Shaping a Minibinder Against a GAF Domain Protein

The target was a GAF domain-containing protein, possibly a single domain of a larger chain. Its binding site was mostly helical, with a hydrophobic patch bordered by charged residues and loops.

Target sequence: MRQFSSTEEKMEYLSNALHDSLEHYYWVGFYFPHEKEMLIGPSAGPPACAAIGYEGVCGAAFKSGKSVIVANVDEFPGHIACDPNSKSEIVVPLKNSNGNVIALLDVDSDRLGAFSESDAVFLEKLVNEISV

Starting minibinder, 89 residues: MKEETIKFFREIFREARKAFKDGDEEEFKEIYEKYEESLSKEYGDLAYEIKEEIADEFGIDDIDKLSLREKASAMVFFLIMLMFRLMRR

Predicted complex (target, then binder):
């Protein structure tokens, strides 16, 4: 039998490790999709919205099933401004074995253009280690 | 046991970030080499596999050409991936 932590325990450690280690990872957390909105899960950084709608960056990643990189959140239609210090954002979907998005890793930076395709590739690898 | 492993890696992360925040590139390189060497010796094939995955993305054909930010990122991702794979396997 392999040793596993619970999925949420891994999410908490991932959020804290990224936030504690990388200065431009200003806020790191997970959102869980529900019928009307997405609810905050494990996270690290300043306080954030407990619930967000599907119109923002997390909603776009949920609908597409793909990672979304936003160089300037003020230019993203439907962006939800939970923290005025948040300038850029990357959202990476976590999928179950059926390919359905069951959570979203949401990373905000207080710097414009903080995230690249390299961040997406590595964050995708990290969330894949949580689910499978 | 898993919680102790995660705490151990978190302390490594914090030590590296402190050196980076202080702007001491030589100290950061020493910390990076110390932990990379130790973890490679301890975890062998698993550490090698993770390094290859990271090298493909960052183009680490010549680590001396990476910026300090790129080296810090590569180290952080290596440590997190290693930690998760140890917890899973």
């Amino acid at each position: 039998m392999r040793q596993f932590s619970s999925t949420e325990e891994k999410m908490e450690y991932l959020s804290n490790a990224l936030h504690d280690s990388l200065e431009h990872y200003y806020w790191v957390g997970f959102y869980f999709p529900h019928e009307k909105e997405m609810l905050i899960g494990p996270s690290a950084g300043p306080p954030a919205c407990a619930a967000i709608g599907y119109e923002g960056v997390c909603g776009a990643a949920f609908k597409s099933g793909k990672s979304v990189i936003v160089a300037n959140v003020d230019e993203f239609p439907g962006h939800i401004a939970c923290d005025p210090n948040s300038k850029s954002e990357i959202v990476v979907p976590l999928k179950n074995s059926n390919g359905n998005v069951i959570a979203l890793l949401d990373v905000d930076s207080d710097r414009l253009g903080a995230f690249s395709e390299s961040d997406a590739v590595f964050l995708e690898k990290l969330v894949n280690e949580i689910s499978v | 046991m898993k919680e102790e492993t995660i705490k151990f890696f978190r302390e490594i992360f914090r030590e590296a970030r402190k050196a980076f925040k202080d702007g001491d590139e030589e100290e950061f390189k020493e910390i990076y080499e110390k932990y990379e060497e130790s973890l490679s010796k301890e975890y062998g094939d698993l550490a090698y596999e993770i390094k290859e995955e990271i090298a493909d993305e960052f183009g680490i054909d010549d680590i001396d050409k990476l910026s300090l930010r790129e080296k810090a990122s590569a180290m952080v991702f290596f440590l997190i991936m290693l930690m998760f794979r140890l917890m899973r396997r």

At the outset, binder helix 4 lay against target Leu14, Leu18, Phe122 and Leu126, with helices 1 and 3 adding contacts. All structures and binding effects described here were inferred by computation, not observed. Each step altered the working design, the best found up to that point, and swaps were kept only where stated.

The first step changed glutamate 53 to aspartate and serine 73 to aspartate. Computed binding stayed about level. The shorter side chain at 53, on helix 3, gave up a salt bridge to target Lys125, while position 73, on helix 4, only grazed target Leu22 in either form. The bridge appeared dispensable.

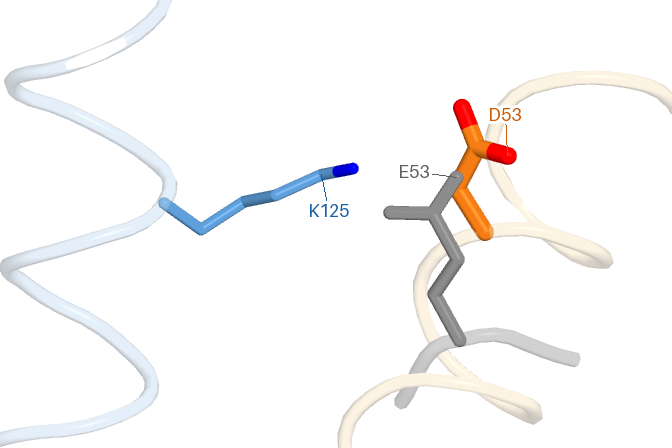
Glutamate 53 to aspartate beside target Lys125, with the old side chain gray, the new one orange and target residues blue. Only one of the repeated predictions is pictured each time, with dashes for its possible hydrogen bonds; only those that persist from model to model count as bonds in the text.

Swapping arginine 17 to phenylalanine and arginine 85 to valine was expected to reduce affinity. Binder Arg17, on helix 1, had hydrogen-bonded to the backbone of target Asp20, and Arg85, on helix 4, had paired with target Glu129. Neither hydrophobic replacement could supply such bonds, but the variant could not be placed reliably, so the cause remained uncertain.

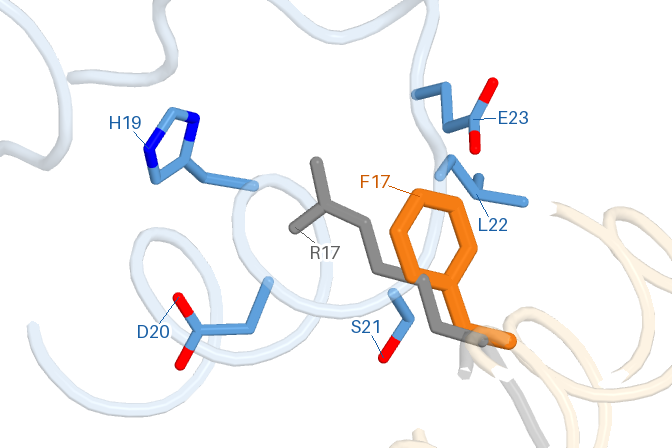
Arginine 17 to phenylalanine, overlaid on the earlier pose, near target His19 through Glu23.

Next came lysine 2 to arginine and serine 73 to glutamine. Computed binding went up, and both were kept. Position 2, on helix 1, exchanged contacts with target Gln3 and Phe4 for a salt bridge to Glu9. The longer Gln73 hydrogen-bonded to target Asp119 and rested against Phe122, while binder Arg69 also gained a bridge to Asp119. Either swap could have been responsible.

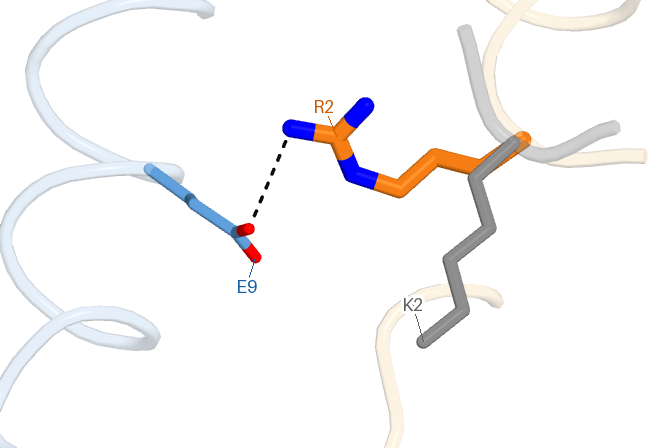
Lysine 2 to arginine near target Glu9, with the old binder overlaid on the new pose.

Changing arginine 2 to lysine and glutamine 73 to methionine left predicted affinity much the same. The bonds these positions made to target Glu9 and Asp119 vanished, but Met73 still leaned on target Phe122. That packing may have mattered more than the polar bonds, although helix 3 contacts also shifted.

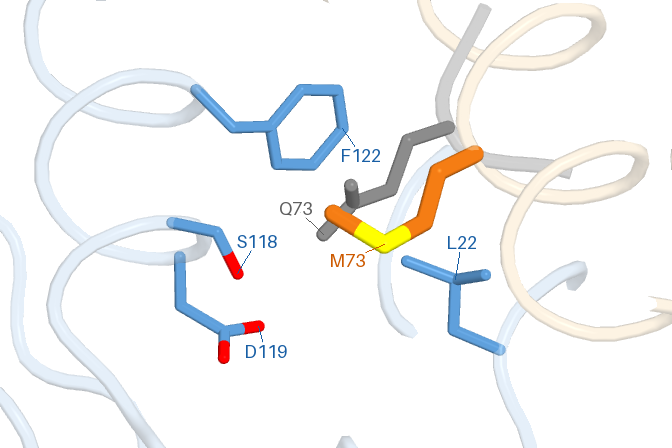
Glutamine 73 to methionine among target Leu22, Ser118, Asp119 and Phe122.

The fifth step, phenylalanine 13 to tyrosine with isoleucine 80 to valine, was computed to be favorable, and both entered the working design. On helix 1, the tyrosine preserved the aromatic packing, reached target Asp20 and added a hydrogen bond to the target's own Tyr13. On helix 4, the smaller Val80 left target Ala17 and Leu18, met Leu14, and stayed against Tyr13 and Leu126.

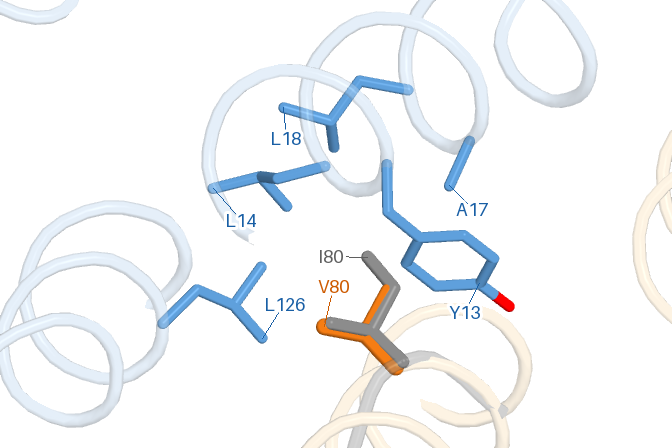
Isoleucine 80 to valine among target Tyr13, Leu14, Ala17, Leu18 and Leu126.

With arginine 69 to lysine and valine 80 to isoleucine, computed binding went down. Lys69, on helix 4, retained the bridge to target Asp119 and the hydrogen bond to the Ala114 backbone, but no longer touched His24. Binder Ile80 regained target Ala17 and Leu18. This step alone could not divide the blame.

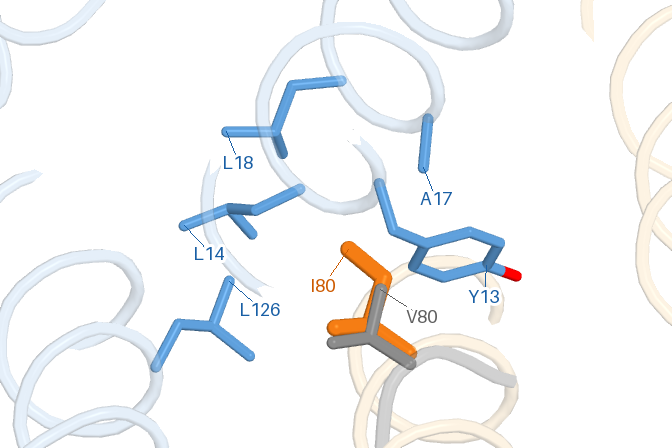
Valine 80 to isoleucine facing target Tyr13, Leu14, Ala17, Leu18 and Leu126.

Tyrosine 13 to arginine, together with glutamine 73 to arginine, was computed to be roughly neutral. Binder Arg13 still hydrogen-bonded to target Tyr13 and traded some packing for a salt bridge to Asp20. Arg73 bridged to target Asp119 while staying against Phe122. Positive charges suited these acidic neighbors, but perhaps only offset the packing lost along helix 1.

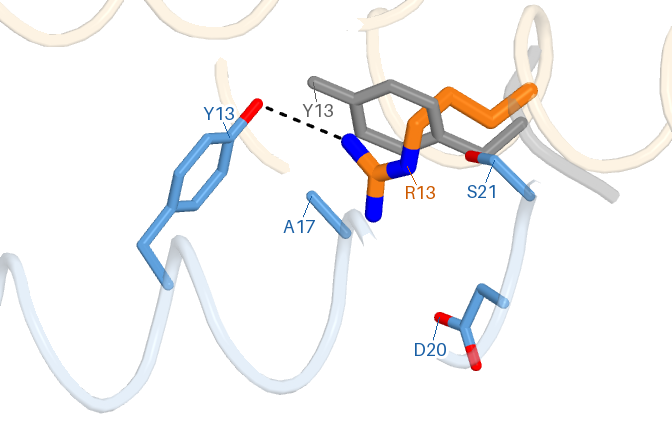
Tyrosine 13 to arginine beside target Tyr13, Ala17, Asp20 and Ser21.

Swapping phenylalanine 9 to leucine and arginine 69 to glutamate was expected to reduce affinity sharply. Position 9, on helix 1, only brushed target Tyr13 before and after. Glu69, however, lost the arginine's hold on target His24, Ala114 and Asp119. Charge reversal near an aspartate was the likelier cause, though it was not tested alone.

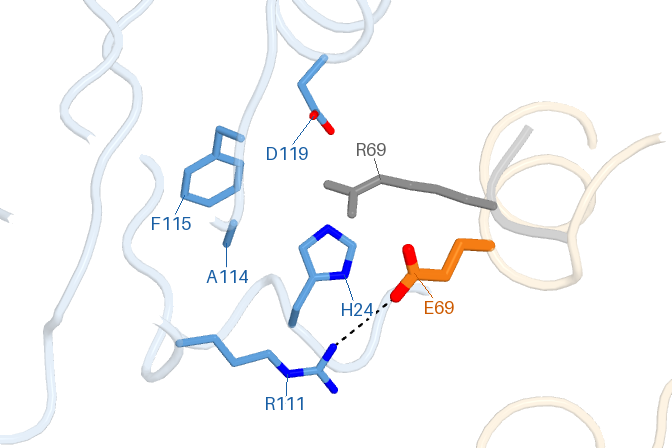
Arginine 69 to glutamate near target His24, Arg111, Ala114, Phe115 and Asp119.

The ninth step changed leucine 79 to valine and valine 80 to alanine, and computed binding fell. Position 79 had little contact with the target either way. Ala80 lost target Leu14 and scarcely reached Tyr13 and Leu126, suggesting that a methyl group was too small to fill this hydrophobic space.

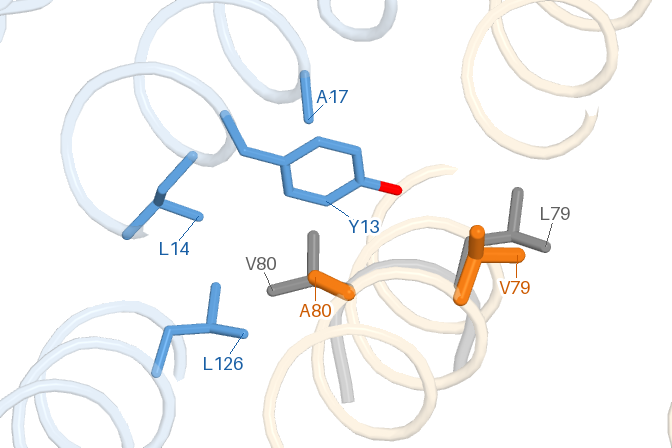
Valine 80 to alanine and leucine 79 to valine near target Tyr13, Leu14, Ala17 and Leu126.

On helix 1, phenylalanine 20 to serine with lysine 21 to glutamate was computed to be unfavorable. Phe20 had covered the target loop at Leu22, Glu23 and His24, where serine found no lasting contact. Position 21 still touched target Glu23 but now shared its charge. Both lost packing and repulsion may have contributed.

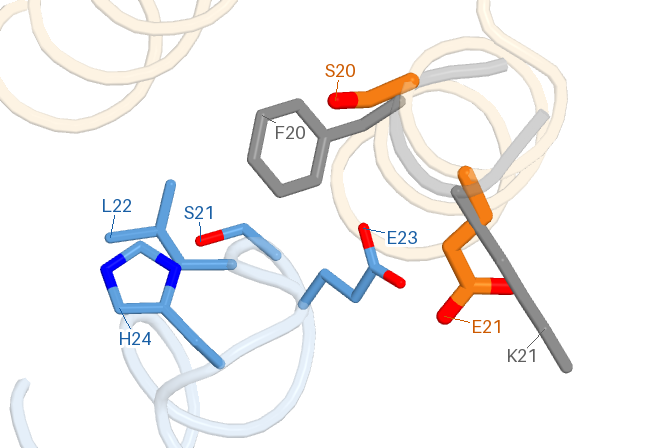
Phenylalanine 20 to serine and lysine 21 to glutamate along target Ser21 through His24.

Computed binding went down when the swaps were lysine 21 to asparagine and glutamate 53 to tryptophan. Asn21 stayed against target Glu23 without offering a complementary charge. Trp53 settled onto target Glu129, and binder Arg85 lost its bridge to that residue, possibly displaced by the bulky ring.

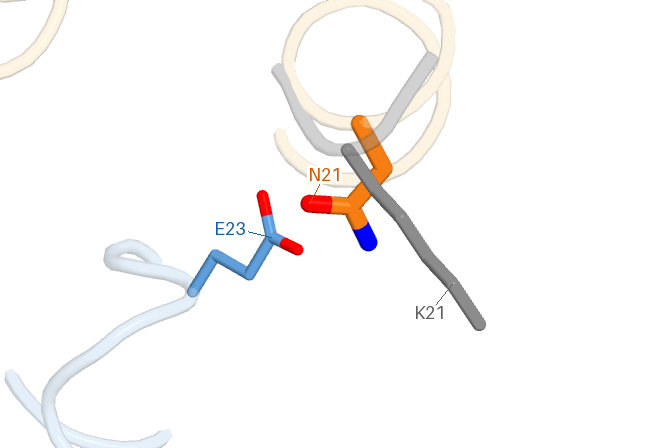
Lysine 21 to asparagine beside target Glu23.

Valine 80 to isoleucine, now made alone, was expected to reduce affinity. Isoleucine kept the valine's partners and added target Ala17 and Leu18, so wider contact did not mean a better fit. Its extra carbon may have crowded the interface. The result implied that valine had helped in the fifth step, and that the sixth did not establish a penalty for Lys69.

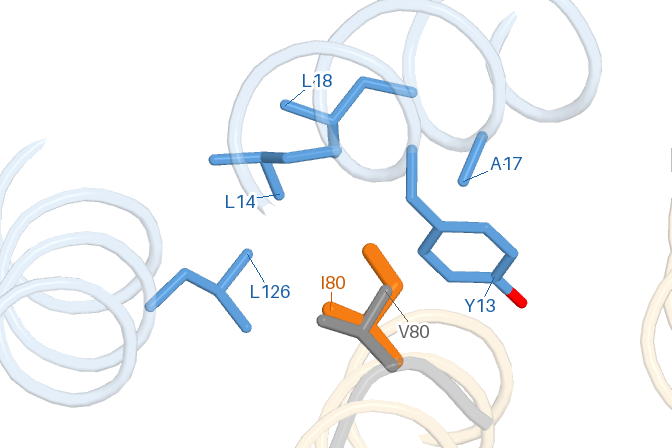
Valine 80 to isoleucine amid target Tyr13, Leu14, Ala17, Leu18 and Leu126.

The thirteenth step combined alanine 16 to leucine with arginine 88 to glutamate. Computed binding rose, and both were carried forward. Leu16, on helix 1, merely skimmed target Ser21. At the end of helix 4, position 88 switched its salt bridge from target Glu129 to Lys10. Since binder Arg85 already served Glu129, engaging a separate partner may have helped, although the swaps were not separated.

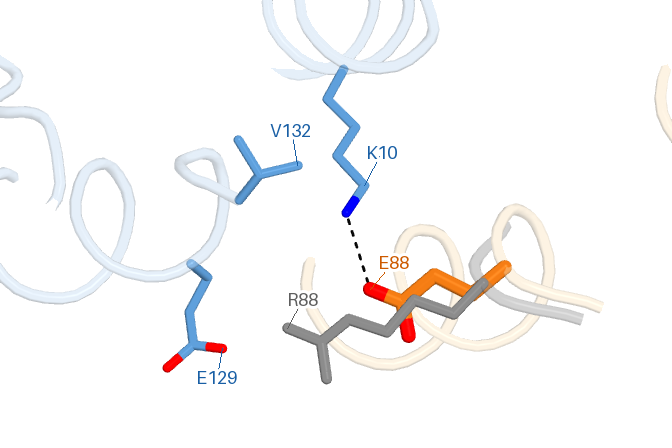
Arginine 88 to glutamate near target Lys10, Glu129 and Val132.

Valine 80 to phenylalanine was computed to be strongly unfavorable. The ring kept target Leu14 and Leu126 and reached Tyr13 and Ile130, while binder Glu57 lost a backbone hydrogen bond with target Lys125. As with isoleucine, added bulk probably kept the helices from seating well.

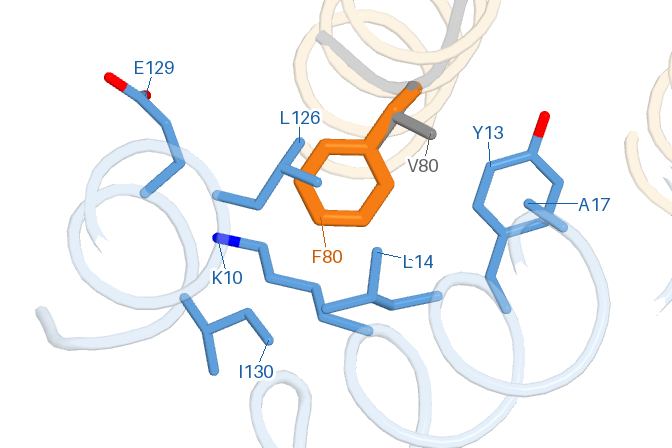
Valine 80 to phenylalanine among target Tyr13, Leu14, Leu126 and Ile130.

Arginine 2 to lysine, on its own, left computed binding essentially unchanged. The salt bridge to target Glu9 disappeared at little apparent cost. In hindsight, this pointed to Gln73 as the likelier source of the gain in the third step.

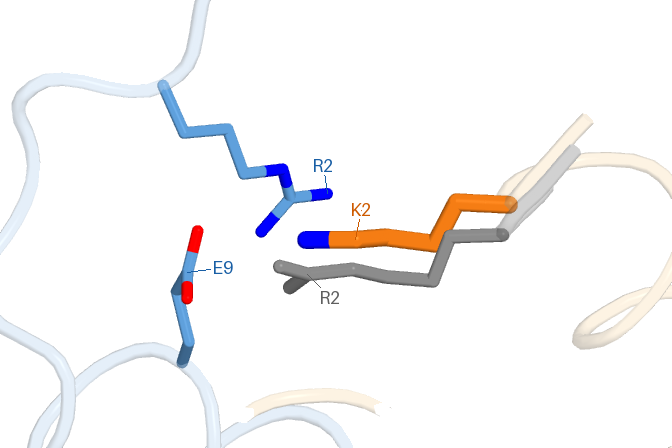
Binder arginine 2 to lysine near target Arg2 and Glu9.

Phenylalanine 20 to leucine was expected to enhance affinity, and it was kept. Leucine released target His24 but stayed against Leu22, and binder Arg17 gained a hydrogen bond between its backbone and that of target Ser21. A smaller hydrophobic side chain may have let helix 1 settle against the loop while preserving packing that serine could not provide.

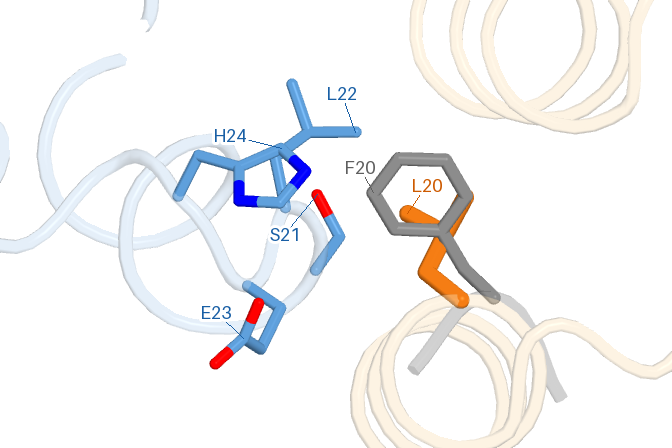
Phenylalanine 20 to leucine along target Ser21, Leu22, Glu23 and His24.

This working design was the best overall, with computed binding far above that of the start. It carried Arg2, Tyr13, Leu16, Leu20, Gln73, Val80 and Glu88.

Final sequence: MREETIKFFREIYRELRKALKDGDEEEFKEIYEKYEESLSKEYGDLAYEIKEEIADEFGIDDIDKLSLREKAQAMVFFLVMLMFRLMER

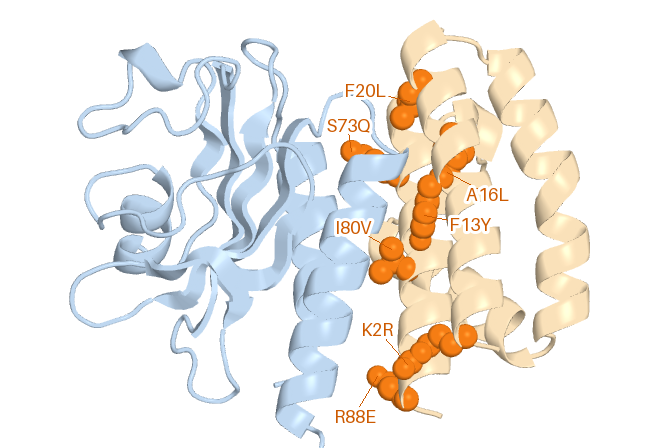
The final complex, with the target pale blue, the binder pale orange and side chains changed from the start as orange spheres.

Taken together, the predictions favored a hydrophobic face on helix 4, with binder Val76, Phe77, Val80 and Phe84 covering target Leu14, Phe122, Leu126 and Ile130. Size mattered at position 80, where valine surpassed isoleucine, phenylalanine and, in a paired swap, alanine. On helix 1, they favored leucine at 20 against target Leu22, and a side chain at 13 able both to pack and to hydrogen-bond. Position 73 accepted several long side chains that reached target Phe122.

Around this core, the predictions favored complementary charges: binder Arg69 toward target Asp119, Arg85 toward Glu129, and Glu88 toward Lys10, with binder Arg17 and Lys21 along the acidic stretch from target Asp20 to Glu23. These preferences rested on paired swaps and were less certain, while the bridges from positions 2 and 53 seemed optional. The changes to avoid were extra bulk at 80 and, more tentatively, an acid at 69 or 21, a small polar residue at 20, and hydrophobic replacements at 17, 53 or 85.